A minibinder for the leucine-responsive regulatory protein

The target is the leucine-responsive regulatory protein from Pseudomonadota, a bacterial transcription regulator. The site combines an exposed β-strand edge, the loop that follows it, and the face of a neighboring helix.

Target sequence: MFAIIDRTDLRLIRVLHADARLSVTALAERIGLSPNATAERMRRLQREGVIAGFTLRLDWAALGRGLIAFVEVKLDRTDGEVFDAFAAAVRDVAGIDECHMVAGGFDYLLKTRHADMAAYRAFLADALATLPGVRETRTYVVMEEVVAGGALPG

Starting minibinder, 70 residues long: SKLEEMIKVAFDNMDYLEKLMLAKGLKGSIEVAVRKDGSVTLKATTDKVDKEVERVVKNANETIERIYNQ

Co-folded model of the target and the binder:
Amino acid sequence: MFAIIDRTDLRLIRVLHADARLSVTALAERIGLSPNATAERMRRLQREGVIAGFTLRLDWAALGRGLIAFVEVKLDRTDGEVFDAFAAAVRDVAGIDECHMVAGGFDYLLKTRHADMAAYRAFLADALATLPGVRETRTYVVMEEVVAGGALPG
Amino acid sequence: SKLEEMIKVAFDNMDYLEKLMLAKGLKGSIEVAVRKDGSVTLKATTDKVDKEVERVVKNANETIERIYNQ
């Protein structure tokens, strides 16, 4: 069942997307509602799962993990169970930021974060190469993050 | 092992190429492929032809090939 979102819900989401630490009073002023009506909309959006949660954005370079690598993974296609096994194993690997099954010339696209190229090389050998069914990896180092997340709905 | 040596050559040169391309203001991509059959390749694509980048890639892949054929 899809959640039903009206225009006021979208305005609330956009304001929170810019600054999730705003008080209910400040949110209400921005969207033109009472604090009580704003709070009720917040609770509904959270209950329905439209607002999936709140977290923080990190400066990964400041945390010593400024290297980003994208990895194309190609699996052996003759084993029908290999995709489920790979996906299950990937969930347990530290350092993987994102993992997506894609349609194309390879099977999975990973986004990974590391301290430097030496750390990535160890990660490839110890974590990626040991995943079920891996036939080939292609590593692309990120030279510049032009846009990094934070897409705003509609 | 031969695979470990080839991977080290590839990623050391990927690291060097990243720094070189940033220093020269070159845009593009650097990729390393590692395959189950043990082969390893390095490739760089740049928005402007650069002889040093081409030489580094060529020399790295020749070194990798030599190790593979030992």

All structures and effects described here come from computation, with none determined by experiment.

In the starting model, the binder's first strand extends the target's sheet, its Val32, Val34 and adjoining Lys36 pairing backbone to backbone with target Thr139, Thr137 and Arg135. The binder's first helix lies alongside, reaching from target Arg121 to Met143. Each mutant is made from, and compared with, the best design so far, which I call the template.

Phe11Val/Ala33Leu is predicted to render the binder far less potent at binding the target. In the template, binder Phe11 reaches from the helix to target Met117, Tyr120, Arg121, Leu124 and Thr139, while Ala33 on the binder's strand rests against target Arg138. The mutant has no reliable bound pose. Valine may leave the ring's space underfilled, or leucine may crowd the paired strands, but the two effects cannot be separated.

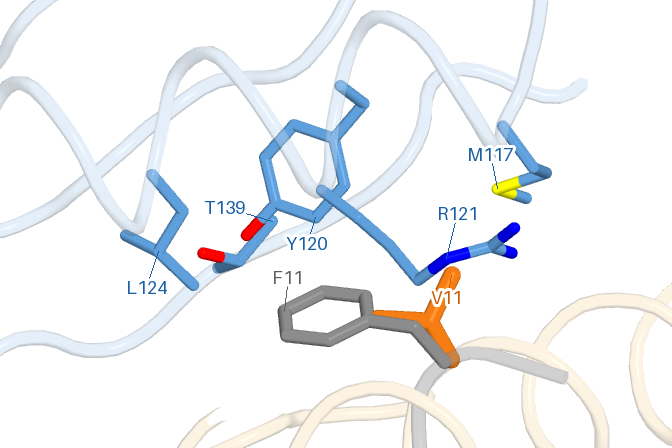
Phe11Val is shown with the old side chain in gray, the new one in orange, and target Met117, Tyr120, Arg121, Leu124 and Thr139 in blue. Only one of the repeated predictions is pictured each time, with dashes for its possible hydrogen bonds; the text follows the consensus of the predictions, so the two can differ.

What is modeled next is Lys8Gln/Asp15Phe, and it appears to impair binding severely. Both positions lie on the binder's helix, Lys8 against target Arg121 and Asp15 against target Met117. A phenyl ring beside methionine is chemically reasonable, yet this mutant cannot be placed with confidence. The ring may be too bulky, though losing the lysine could also matter.

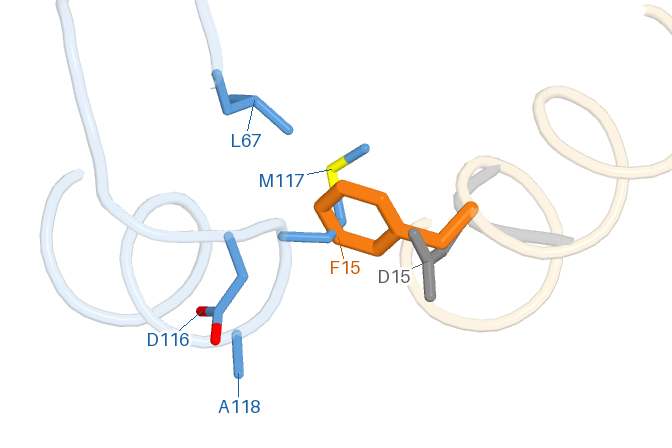
Asp15Phe is laid onto the template's pose, beside target Leu67, Asp116, Met117 and Ala118.

With Lys36Asn, the complex is expected to stay about as stable as before. This binder loop residue gives up its salt bridge to target Asp76 but keeps its backbone hydrogen bond and packing with target Arg135. The salt bridge therefore seems to be worth little, as is common for exposed ion pairs. The template keeps its lysine.

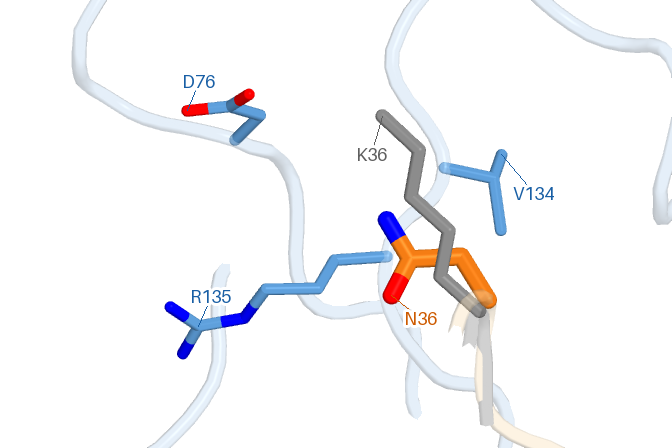
Lys36Asn is shown with target Asp76, Val134 and Arg135.

Swapped into the template, Asp15Ser/Lys36Glu impairs predicted binding. No trustworthy pose emerges, so only the old contacts can guide us. Serine offers target Met117 less surface than aspartate does, and glutamate puts a negative charge where lysine pairs with target Asp76. Either could contribute, and neither is kept.

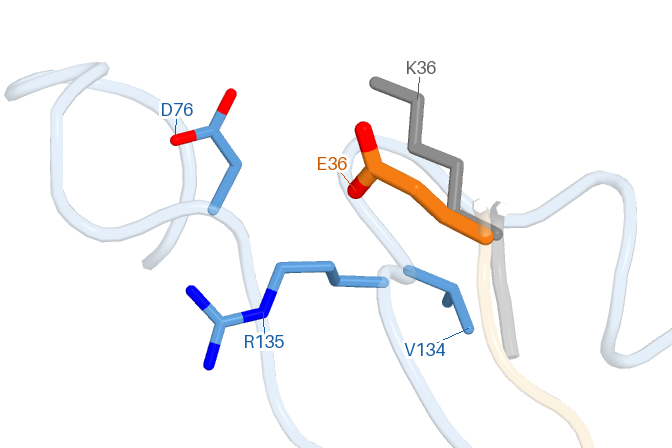
Lys36Glu is shown with target Asp76, Val134 and Arg135.

After Phe11Tyr/Glu31Lys, the binder shows a large loss in computed affinity relative to the template. Glu31, on the binder's strand, normally forms a salt bridge with target Arg138 and both touches and hydrogen-bonds to target Tyr140. Lysine would bring a like charge to that arginine, while tyrosine at binder position 11 would push a hydroxyl into largely nonpolar surroundings. Both are plausible costs, but the mutant's pose is too uncertain to check them.

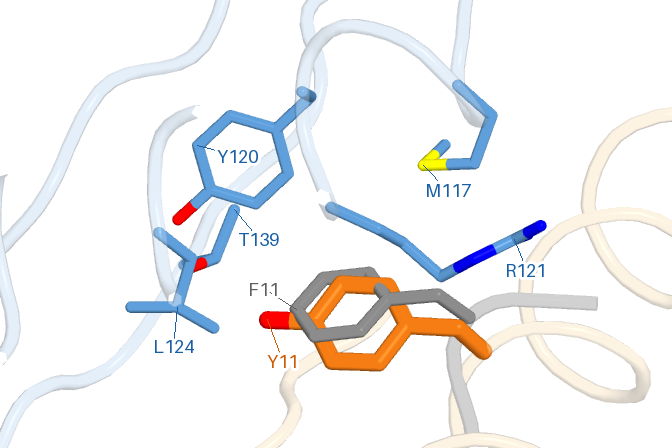
Phe11Tyr appears among target Met117, Tyr120, Arg121, Leu124 and Thr139.

When Val34Thr/Arg35Ala is introduced into the template, modeled binding declines. The threonine preserves the backbone pairing with target Thr137 and adds a hydrogen bond to it. Next along the binder's strand, alanine still touches target Glu136 but loses the arginine's salt bridge to it, along with an unfavorable approach to target Arg138. An added hydrogen bond evidently need not bring a net gain, though which substitution does the harm is unresolved.

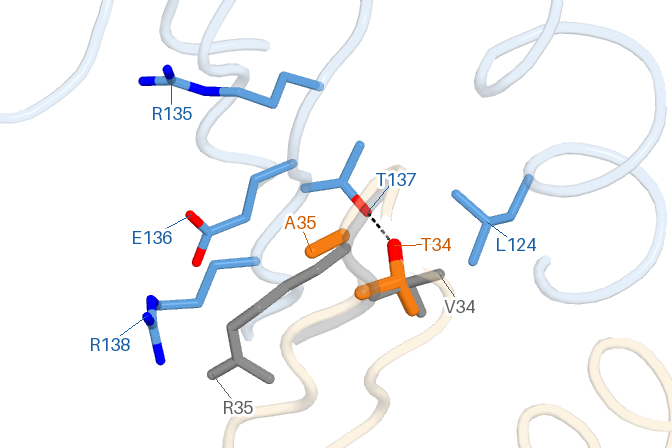
Val34Thr/Arg35Ala is shown with target Leu124 and Arg135 through Arg138.

Val34Glu alone renders the binder less potent in the prediction. The backbone hydrogen bond to target Thr137 survives, so the contacts do not explain the loss. The starting design remains the template.

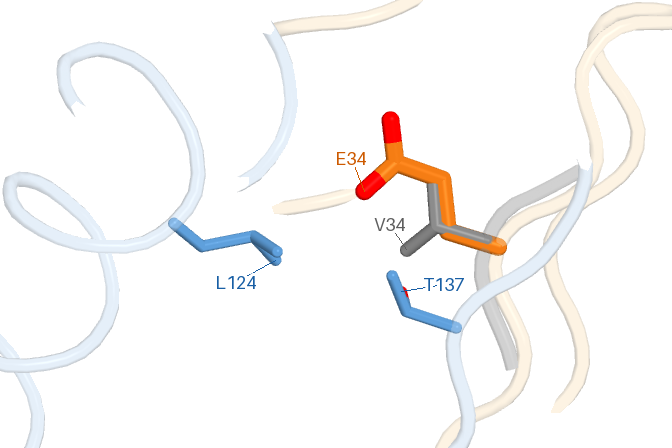
Val34Glu is shown beside target Leu124 and Thr137.

The substitution modeled in this case is Ile7Arg, and it appears to enhance binding. Near the start of the binder's helix, isoleucine leans on target Arg121, whereas arginine reaches target Ala125, a helical turn farther along. Binder Lys8 now sits close to the like charge of target Arg121, so I suspect the benefit comes from reach and packing more than from electrostatics. This mutant becomes the template.

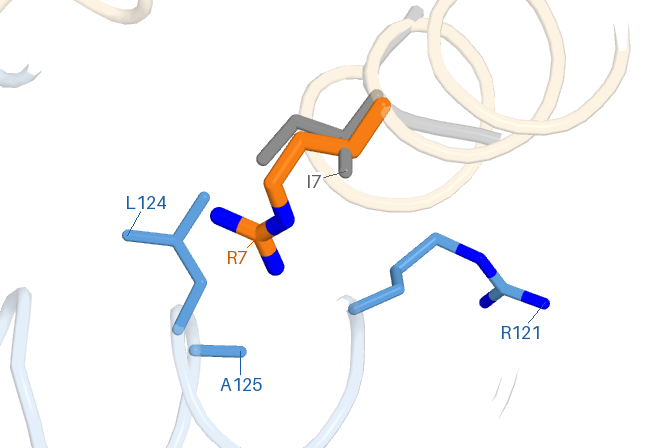
Ile7Arg is shown with target Arg121, Leu124 and Ala125.

With Lys36Asn in this new template, the predicted complex stays much as it was. Again the salt bridge to target Asp76 goes, while the backbone bond and packing with target Arg135 remain. The substitution is not carried forward.

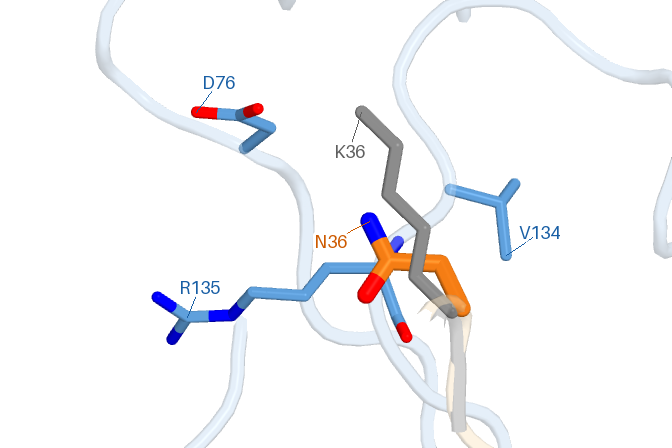
Lys36Asn appears beside target Asp76, Val134 and Arg135.

Swapped into the template, Lys36Asp does not appreciably alter computed binding. Aspartate trades the salt bridge with target Asp76 for one with target Arg135 and keeps the backbone pairing. Having both an acid and a base within reach may be why the loop tolerates this charge reversal. The template is unchanged.

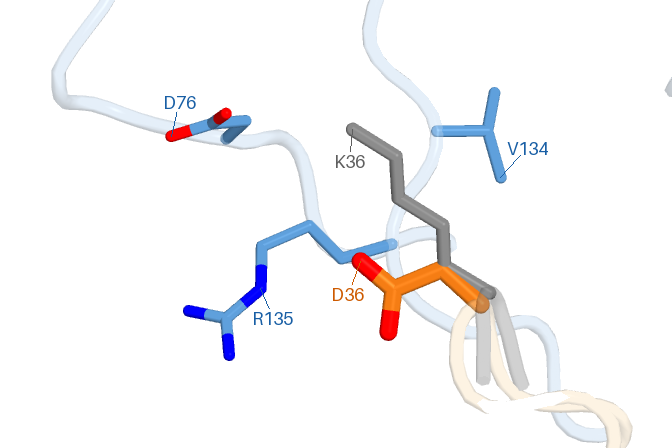
Lys36Asp is shown with target Asp76, Val134 and Arg135.

After Gly28Asn, the binder is expected to show a loss in affinity. Either residue, early in the binder's strand, only grazes target Met143, and the differences turn up on the binder's helix. There Glu18 gains contact with target Met143, Met21 loses it, and Met14 comes away from target Thr139. Adding a side chain in place of glycine may shift how the helix sits against the strand, and the glycine stays.

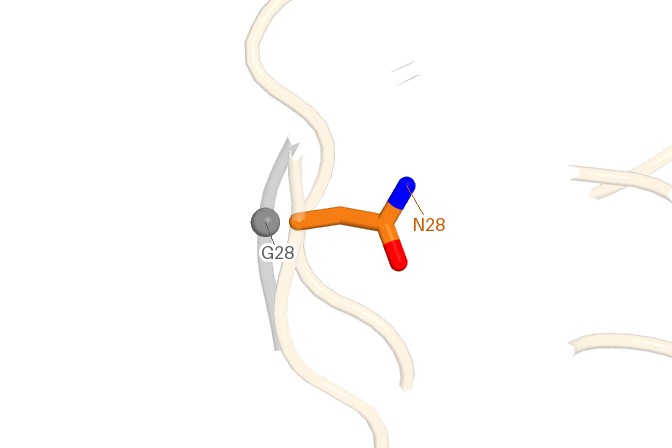
Gly28Asn is shown with no target residue near enough to be drawn.

When Leu22Ile is introduced, predicted binding holds steady. Leucine on the binder's helix rests against target Met143, while isoleucine, branching closer to the backbone, hardly reaches it. That contact seems to contribute little, and the template retains leucine.

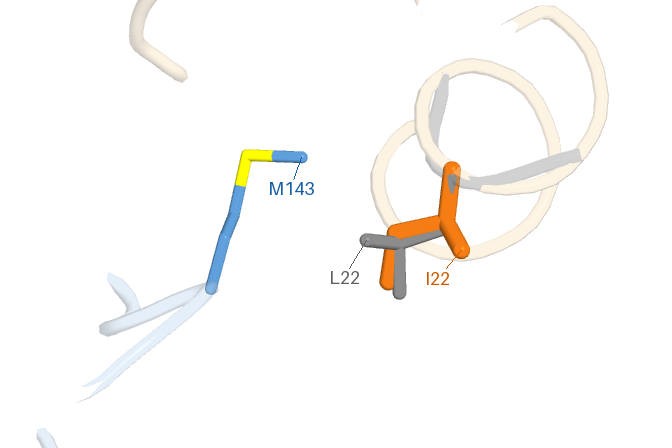
Leu22Ile is shown beside target Met143.

Val34Gln/Lys36Trp renders the modeled binder neither more nor less potent. Glutamine maintains the backbone bond to target Thr137. Tryptophan lies against target Arg135 and Glu136, without the lysine's backbone bond to Arg135 or salt bridge to target Asp76. Also lost are binder Met14's contact with target Thr139, binder Glu31's hydrogen bond to target Tyr140, and binder Arg35's salt bridge to target Glu136. The broad indole surface may compensate, but the pair is not adopted.

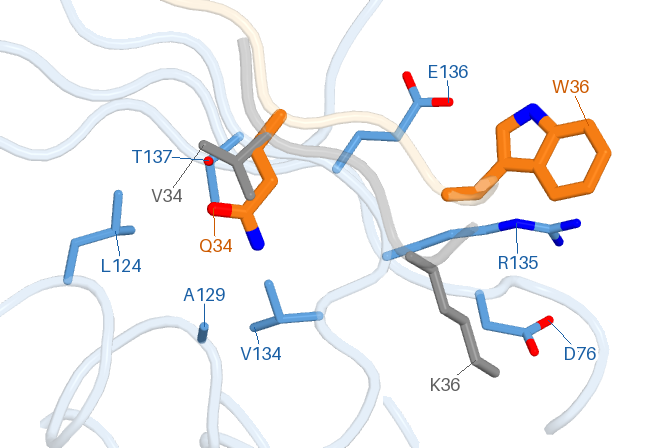
Val34Gln/Lys36Trp is shown with target Asp76, Leu124, Ala129 and Val134 through Thr137.

What is modeled here is Glu18Lys/Glu31Asp, and it appears to enhance binding. On the binder's helix, Glu18 merely brushes target Met117 and Val141 through Met143. Lysine settles against target Val141 and Met143 and hydrogen-bonds to the backbone of target Val142, a good match for an aliphatic stem tipped with a donor. Binder Asp31 keeps the salt bridge to target Arg138 and the packing with it and Tyr140, but loses the hydrogen bond to that tyrosine, and binder Met14 leaves target Thr139. The contacts point toward the lysine, although neither substitution is tested alone. Both enter the template.

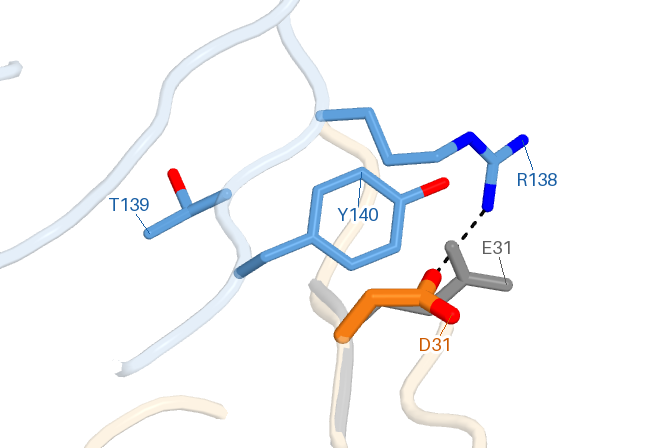
Glu31Asp is shown with target Arg138, Thr139 and Tyr140.

With Arg35Lys, the complex is computed to remain about as strong as before. Lysine still lies against target Glu136 but no longer forms a salt bridge with it, and it avoids the close approach to positively charged target Arg138. The lost attraction and the relieved repulsion may roughly cancel. Arginine is retained.

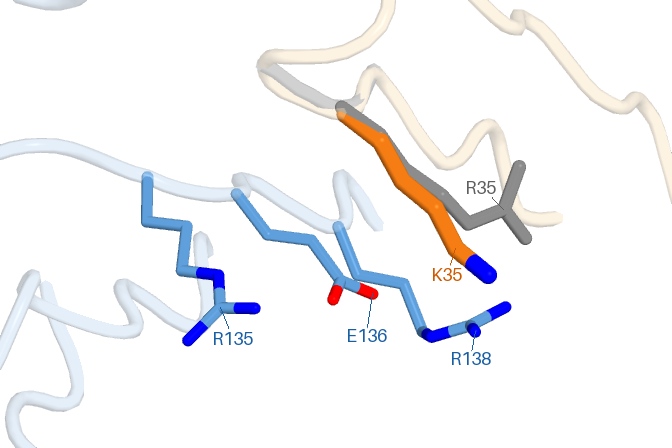
Arg35Lys is shown with target Arg135, Glu136 and Arg138.

Swapped into the present template, Val34Glu boosts predicted binding. Its own contact is still the backbone bond to target Thr137, but its neighbors rearrange. Binder Arg35 releases target Glu136, losing both packing and salt bridge. Binder Lys36 exchanges its backbone bond with target Arg135 for a backbone hydrogen bond and packing with Glu136, while its charge draws nearer to that of Arg135. The same substitution is unfavorable in the starting design, so its benefit presumably depends on the substitutions acquired since, perhaps through this rearrangement. It is carried forward.

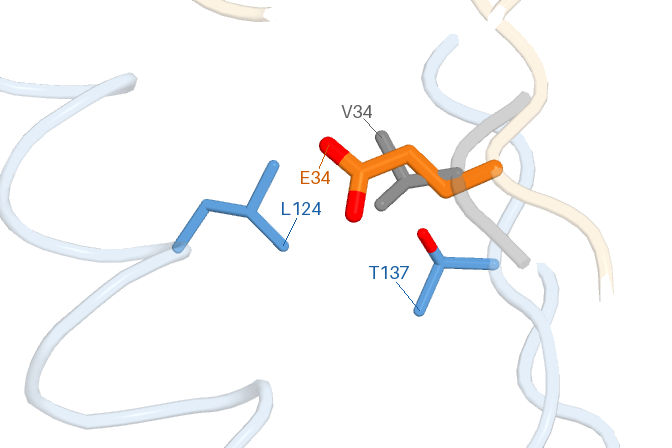
Val34Glu appears beside target Leu124 and Thr137.

The best design overall is thus Ile7Arg/Glu18Lys/Glu31Asp/Val34Glu, which has a confidently modeled interface and is predicted to bind far better than the starting design.

Final sequence: SKLEEMRKVAFDNMDYLKKLMLAKGLKGSIDVAERKDGSVTLKATTDKVDKEVERVVKNANETIERIYNQ

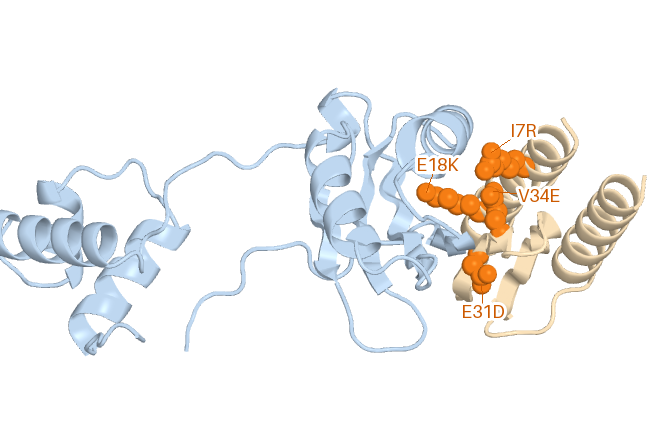
The whole final complex is shown with the target in pale blue, the binder in pale orange, and the side chains that differ from the start as orange spheres.

For this target, the predictions favor a strand that continues the sheet and a helix that covers the adjacent surface. Binder residues 30, 32 and 34 pair through their backbones with target Val141, Thr139 and Thr137, and an acidic side chain at binder position 31 meets target Arg138. On the binder's helix, Phe11 fills the patch around target Tyr120 and Leu124, while Met14 and Met21 cover target Met117, Val141 and Met143. Long basic side chains suit the flanks, with binder Arg7 lying along the target's helix and Lys18, tested only together with Asp31, reaching the backbone of target Val142.

The predictions are more forgiving at binder position 36, which accepts asparagine or aspartate, and of conservative substitutions at 22 and 35. They favor glutamate at 34 only in the improved background, so that position is best judged in context. They argue against replacing binder Gly28 with asparagine and, on the evidence of double mutants alone, against shrinking or hydroxylating Phe11, reversing the charge at 31, enlarging Ala33, replacing Asp15, or cutting Arg35 back to alanine.